# Side-chain replacements in a minibinder against L-2,4-diaminobutyric acid acetyltransferase

The target was bacterial L-2,4-diaminobutyric acid acetyltransferase: MSPEGAQAVAEPVFRKARPEDGARMYELVKEMGGLELNTAYFYVLFCIDFADTCVVAEVEGKLAGFVLGHRPPERPDAVFVWQVGVAPFMRKQGMARRLLEAFLEQNPDARWLEASVTPSNTASRKLFRSVARDHGVNCEVGDFMLAEHFPDGHEPEELFRIGPFEKS

The starting design was an 82-residue minibinder: MSVAQRIIVDYLEKVRDRLRAEGPNQDIVMGYKEIIEHYQRSHAAYSNPDYKRIARLLKPIVENPRYDSMLAHIEAALAELR

Folding the sequences together gives this model.
């Protein structure tokens, strides 16, 4: 890696999402490939309705990554990660892990960090287990959305529950 | 009324009001379909009968995601849950 490459990367700034961030998230997910792309209005409405549990990372004003999350009605002491996106120019920078840390810092009263992950998504499984390891808490994995709940061909989704965290 | 039921009622009221304010906009309908479908599936995953009931009431909202149908099924769900 050249010295010029090291100089080109400014540190990301993490902040709470604003309602207007949804359009940029939609465009980022389109550019990334590999994530499930929701409708443009999904991202817009999500940032309006759930801004308090969404994080944006920016590098010199450019969207570097995001976390979309919410508090599940059935488990309101948890914050659930719906989607994590990382801009291609920020790859290999540990951004997904950094985004999850910012997400936890934004929600210091949460007792649990949760995500729904398919068995084949090895990267996400490793990511969420690393959060539990780094915080010295449990990572519980259990059934959530069974394959029989989908039309056909869809993997089951497992619930990762990371915690309990001590409240601040 | 459970905490889950209260949160779902509050959200459905928000969706209803925004749909009425925006009128028949299929892109907004599909955006809400995505969000409400997640709630439907997550509640269906439980054996708790209150959560199963919530899931049953949310399912028609997302099965035929059109403005008039979504609005009507939201109203029906609110009538049952309030």
């Amino acid at each position: 890696m050249s010295p010029e490459g090291a100089q080109a990367v400014a540190e990301p700034v993490f902040r709470k999402a604003r309602p207007e961030d949804g359009a940029r998230m939609y465009e980022l997910v389109k550019e990334m490939g590999g994530l499930e792309l929701n409708t443009a209005y999904f991202y817009v409405l999500f940032c309006i309705d759930f801004a308090d549990t969404c994080v944006v990372a920016e590098v010199e004003g450019k969207l570097a990554g995001f976390v979309l999350g919410h508090r599940p009605p059935e488990r309101p002491d948890a914050v659930f990660v719906w989607q994590v996106g990382v801009a291609p120019f920020m790859r290999k920078q540990g951004m997904a892990r950094r985004l999850l840390e910012a997400f936890l810092e934004q929600n210091p009263d949460a007792r649990w960090l949760e995500a729904s992950v398919t068995p084949s998504n090895t990267a996400s499984r490793k990511l969420f287990r690393s959060v539990a390891r780094d915080h010295g808490v449990n990572c519980e994995v259990g059934d959530f959305m069974l394959a029989e709940h989908f039309p056909d061909g869809h993997e089951p989704e497992e619930l990762f529950r990371i915690g309990p965290f001590e409240k601040s | 009324m459970s905490v889950a039921q209260r949160i779902i009622v509050d959200y459905l009221e928000k969706v209803r009001d925004r749909l009425r304010a925006e009128g028949p906009n299929q892109d907004i309908v599909m955006g809400y379909k995505e969000i409400i479908e997640h709630y439907q599936r997550s509640h269906a995953a439980y054996s708790n009968p209150d959560y199963k009931r919530i899931a049953r009431l949310l399912k028609p909202i997302v099965e035929n995601p059109r403005y008039d149908s979504m609005l009507a099924h939201i109203e029906a769900a609110l009538a049952e849950l309030r």

The target site combined a largely hydrophobic helical face (Y41, F42, L45, F46 and F50, beside the acidic D49) with strand residues H70, F80 and W82. Loops contributed N38, T39, P73 to P76, F144 and F150. The binder laid helix 2 across this surface, while helix 1 reached target D49, F50 and P73.

All structures and outcomes described here were computed, and none reflects a measured affinity. Each round made one or two replacements in the parent, the best design up to that point, and was judged against it.

## Round 1. I28→P and Y32→A

Together, I28→P and Y32→A greatly reduced predicted binding. In the parent, I28 rested against target Y41 and Y32 against target L45, but the variant could not be placed reliably. Proline may have distorted helix 2 while alanine removed a broad contact surface.

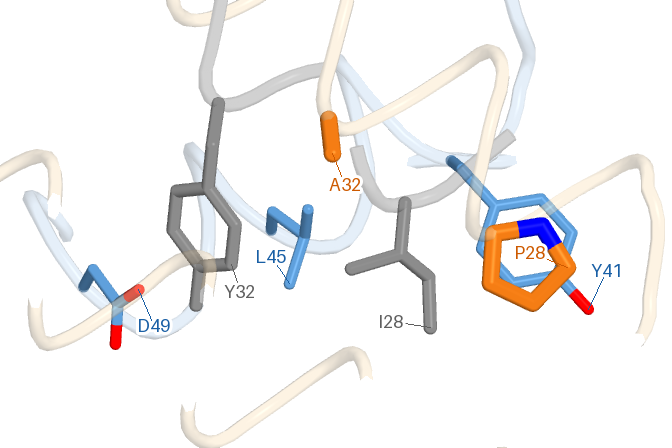
I28→P and Y32→A, with old side chains in gray, new ones in orange, and target Y41, L45 and D49 in blue. Dashes in these pictures mark polar contacts in a single prediction; the text goes by what most predictions agree on, which may be fewer bonds.

## Round 2. A4→L and K14→N

The pair A4→L and K14→N was predicted to weaken binding severely. On helix 1, A4 had contacted target P73 and K14 had grazed target D49. No dependable complex emerged, leaving crowding by leucine and the poor helix propensity of asparagine as possible causes.

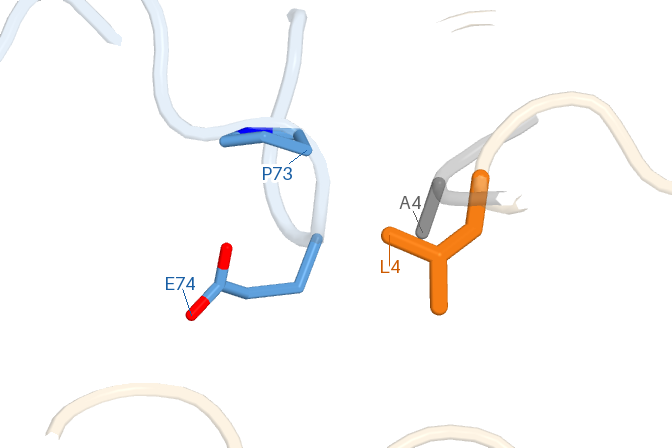
A4→L near target P73 and E74, with the variant laid onto the parent's pose.

## Round 3. I28→V and M30→P

Predicted binding fell sharply with I28→V and M30→P. I28 had met target Y41, whereas M30 only brushed target T39. The variant's placement was uncertain, but proline lacks the amide hydrogen that helical bonding requires, so damage to helix 2 was plausible.

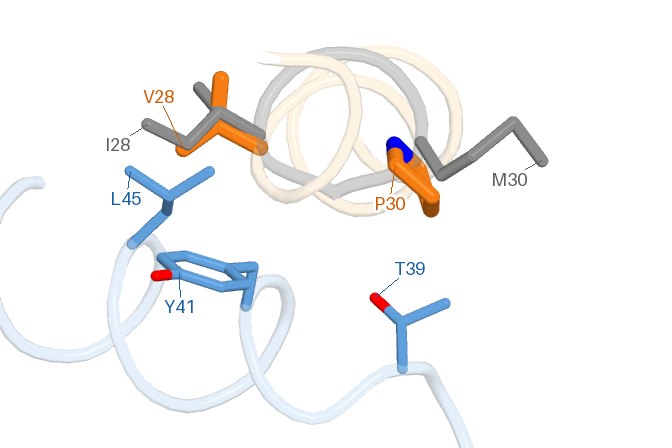
I28→V and M30→P superposed on the parent's pose, beside target T39, Y41 and L45.

## Round 4. H43→F

The replacement H43→F improved predicted binding. Histidine, late in helix 2, had lain against target P73. Phenylalanine covered both P73 and E74, and its backbone formed a hydrogen bond to E74. Elsewhere, binder Y32 gained a hydrogen bond to target D49. The larger, nonpolar ring probably fitted this loop more closely. This variant became the parent.

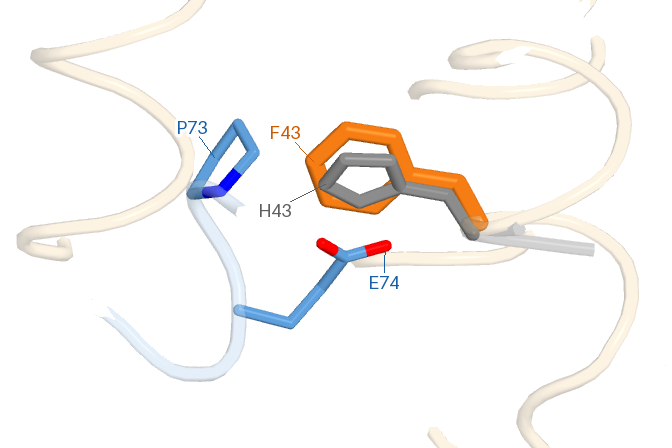
H43→F beside target P73 and E74.

## Round 5. D27→N and Y32→A

Combining D27→N with Y32→A was expected to reduce affinity greatly. N27 preserved the contact with target Y41, but A32 scarcely reached target L45 and lost the hydrogen bond to D49. Binder E34 also lost its bond to target N38, and new contacts from binder R18, I35 and Y39 did not compensate. Losing tyrosine seemed the likelier cause, although it was not tested alone.

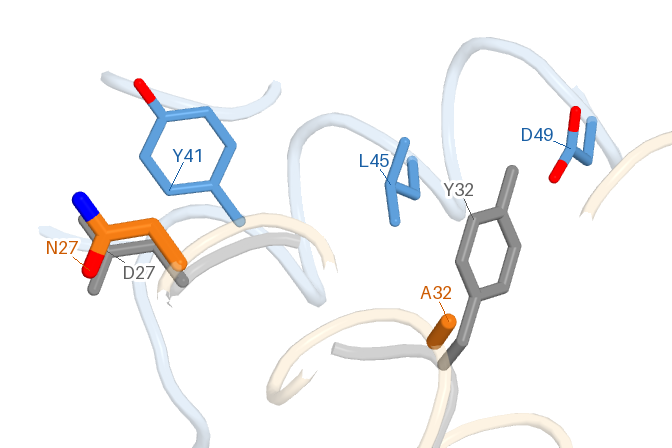
Y32→A and D27→N with target Y41, L45 and D49.

## Round 6. K52→Q

Predicted binding was essentially unchanged by K52→Q. Neither side chain at this helix 3 position made lasting contact with the target, and the parent was retained.

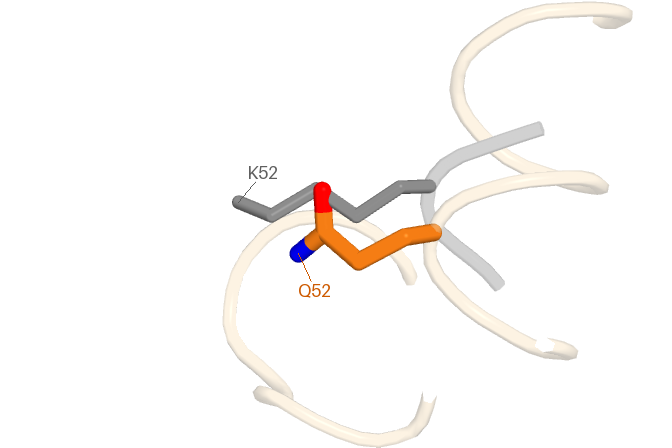
K52→Q, with no target residue close enough to draw.

## Round 7. Y11→F and S42→K

With Y11→F and S42→K, predicted binding was much reduced. F11, on helix 1, still met target F50 but lacked the hydroxyl that had bonded to D49. K42, on helix 2, stayed against target F144 but lost serine's hydrogen bond to E74, despite its complementary charge. Binder H38 also left target F80, while Y39 gained a bond to target H70. Either lost hydrogen bond could have mattered.

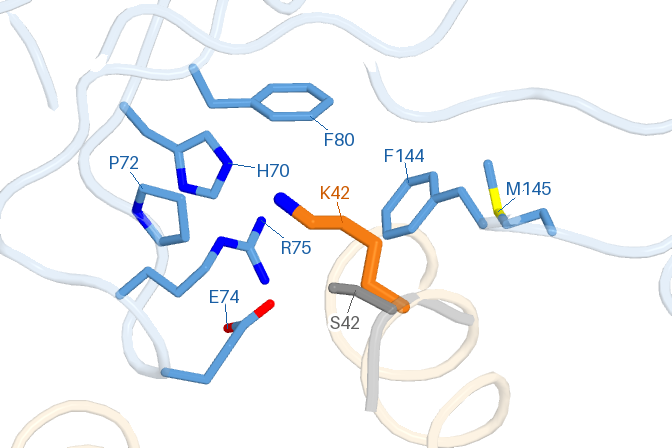
S42→K among target H70, E74, R75, F80 and F144.

## Round 8. R18→E and E34→D

R18→E and E34→D were predicted to weaken binding drastically. In the parent, R18 formed a salt bridge with target D49, and E34 hydrogen-bonded to target N38 and the T39 backbone. The variant had no trustworthy binding geometry. E18 would presumably repel D49, and the shorter D34 might fall short of the loop.

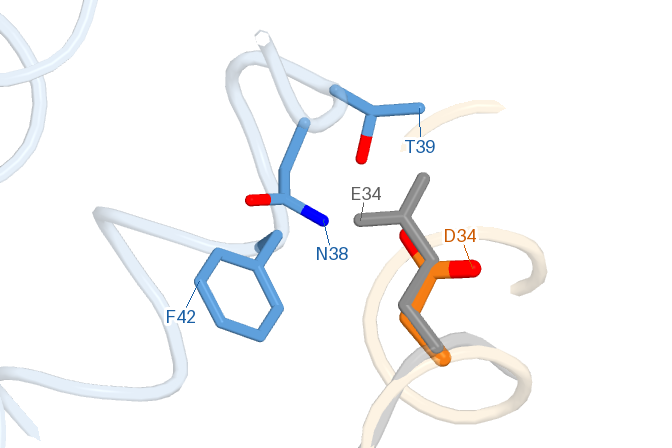
E34→D overlaid on the parent's pose, near target N38, T39 and F42.

## Round 9. Y39→F and E63→D

Y39→F with E63→D was expected to enhance affinity. On helix 2, F39 kept tyrosine's contacts with target H70 and P73 and added F50. Binder I35 gained target L45 and H38 gained target H70, although I8 lost target P73. Position 63, on helix 3, made no persistent contact in either form, suggesting that the benefit came from a less polar ring at 39 settling among hydrophobic neighbours. Both replacements were carried forward.

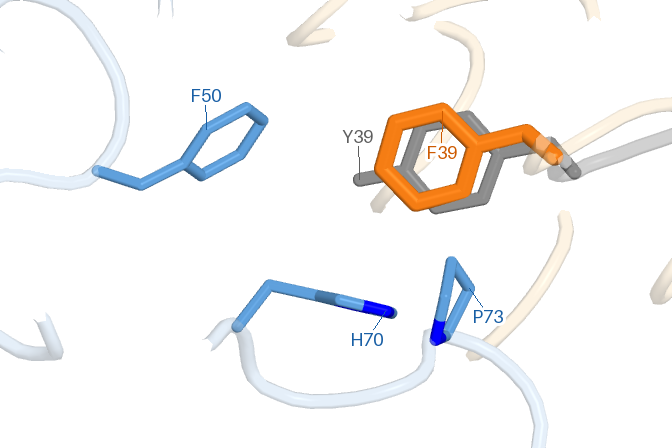
Y39→F with target F50, H70 and P73.

## Round 10. I28→V and Y51→L

Predicted binding was reduced by I28→V and Y51→L. The smaller side chains kept their respective target partners, Y41 and E74, and binder A4 and Y46 gained interactions with E74. However, the hydrogen bonds from binder H38 to target H70 and from the F43 backbone to target E74 disappeared, perhaps reflecting a shift of helix 2.

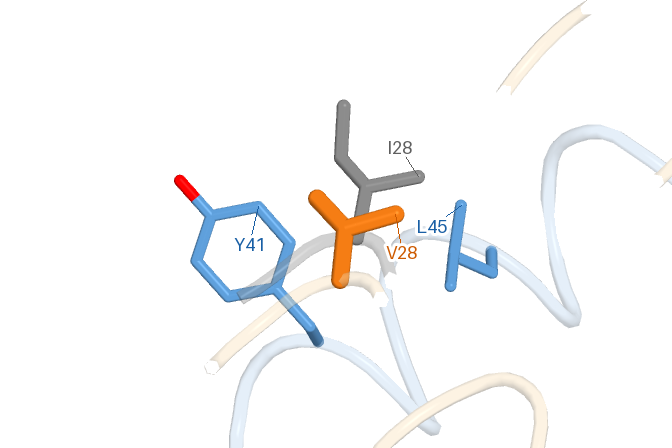
I28→V beside target Y41 and L45.

## Round 11. I28→F and F43→M

Introducing I28→F and F43→M was predicted to weaken binding. F28 reached target L45 as well as Y41, but M43 lost target P73 and the backbone bond to E74. Binder Y32 also lost its bond to target D49. These losses apparently outweighed the gains, which included binder I8 meeting P73 and Y51 bonding to the E74 backbone.

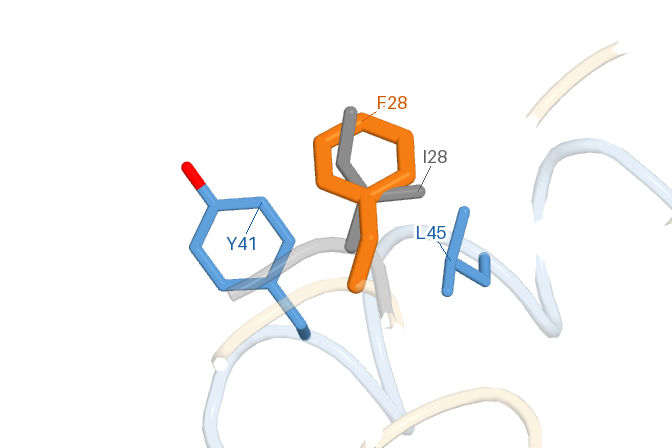
I28→F beside target Y41 and L45.

## Round 12. D50→E

D50→E left predicted binding about the same, and was not kept. Neither residue engaged the target steadily from helix 3. Binder H38 lost its contact and hydrogen bond with target H70, which suggested that this interaction contributed little.

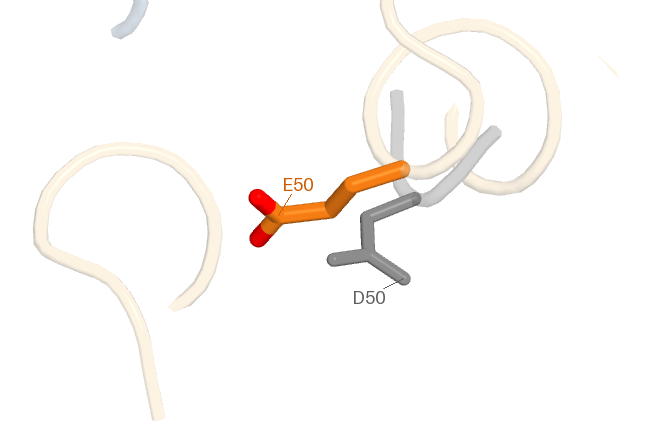
D50→E, with no target residue near enough to show.

## Round 13. G31→M and R41→I

A large reduction in predicted binding followed G31→M and R41→I. On helix 2, G31 had skimmed target T39, Y41, F42 and L45, and R41 had leaned on target F150. The variant could not be positioned with confidence. Glycine probably allowed a close approach that methionine obstructed, though the loss of arginine may have contributed.

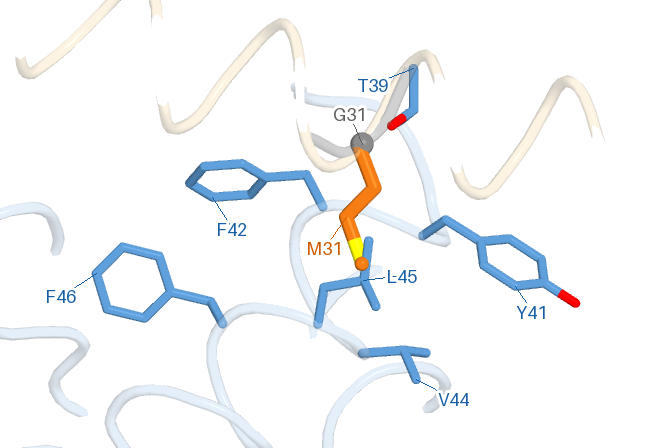
G31→M laid onto the parent's pose, facing target T39, Y41, F42 and L45.

## Round 14. N25→E and Y32→K

Affinity was expected to drop steeply with N25→E and Y32→K. The loop residue N25 had only glancing contact with target Y41, whereas Y32 covered target L45 and bonded to D49. No reliable complex was obtained. Lysine could in principle pair with D49, but would probably replace the ring's packing poorly.

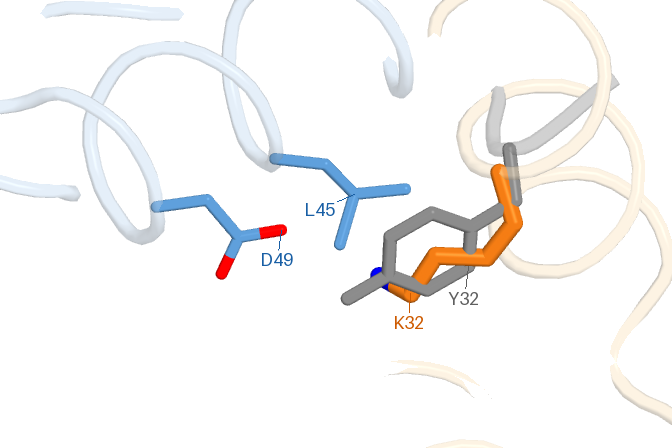
Y32→K superposed on the parent's pose, near target L45 and D49.

## Round 15. A4→V and E34→R

A4→V and E34→R greatly reduced predicted binding. A4 had adjoined target P73, while E34 lay against target F42 and hydrogen-bonded to N38 and T39. The new contacts were uncertain. Arginine cannot accept hydrogen bonds as a carboxylate does, and branched valine may have fitted poorly in helix 1.

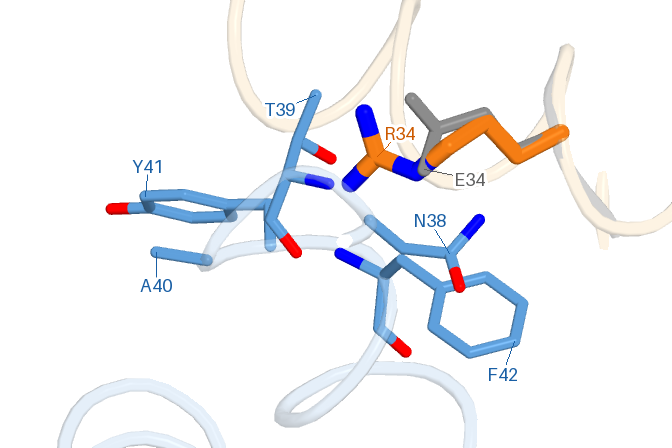
E34→R overlaid on the parent's pose, beside target N38, T39 and F42.

## Round 16. N64→R

N64→R made no appreciable difference to predicted binding. This loop position formed no sustained target contact with either residue, and the parent stood.

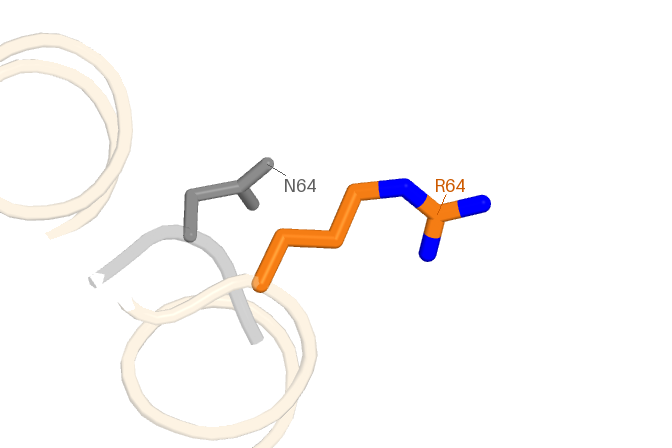
N64→R, with no target residue within drawing distance.

## Round 17. I28→M and Y51→V

The combination of I28→M and Y51→V was expected to reduce affinity. M28 added target L45 to its Y41 contact, and binder N25 gained a bond to Y41. On helix 3, however, V51 hardly reached target E74, and the F43 backbone bond to E74 was lost. Tyrosine may have helped hold that target residue in place.

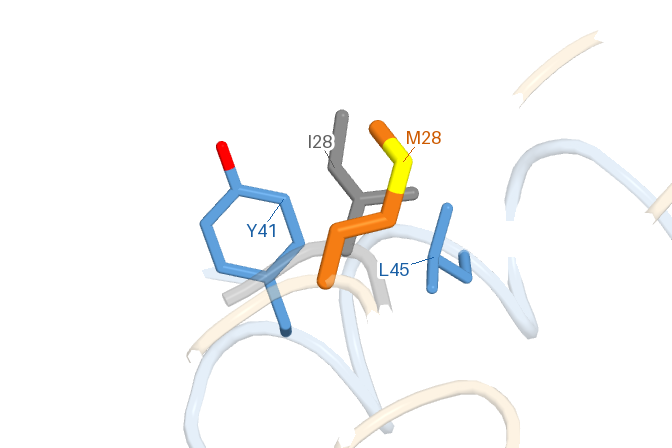
I28→M beside target Y41 and L45.

## The final design and the preferences of the site

The best design came from round 9 and carried H43→F, Y39→F and E63→D. Its interface was modelled with confidence, and its predicted binding was greatly improved over the start.

Its sequence was: MSVAQRIIVDYLEKVRDRLRAEGPNQDIVMGYKEIIEHFQRSFAAYSNPDYKRIARLLKPIVDNPRYDSMLAHIEAALAELR

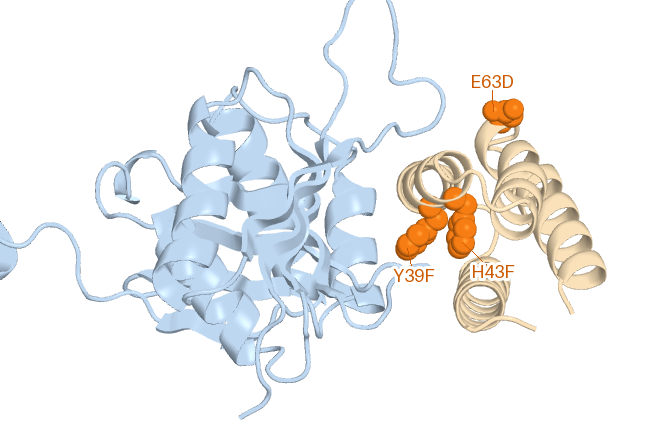
The final complex, with the target in pale blue, the binder in pale orange, and side chains that differ from the start as orange spheres.

The predictions favored a hydrophobic centre on binder helix 2. I35 lay against target F42, L45, F46 and F50, H38 against target F80 and W82, and phenylalanines at 39 and 43 around target P73. Of the retained replacements, only H43→F was tested alone.

Around this centre, they favored well-matched polar groups: binder Y11, R18 and Y32 at target D49, E34 at target N38 and T39, and S42 at target E74. They also favored keeping isoleucine at 28, tyrosine at 51, and small residues at 4 and 31. These preferences were inferred from paired replacements.

The changes to avoid, on the same evidence, were proline in helix 2, added bulk where the binder approached closely, loss of the ring at 32, and charge reversal at 18 or 34. Replacements at binder positions 50, 52 and 64, outside the interface, offered no predicted benefit.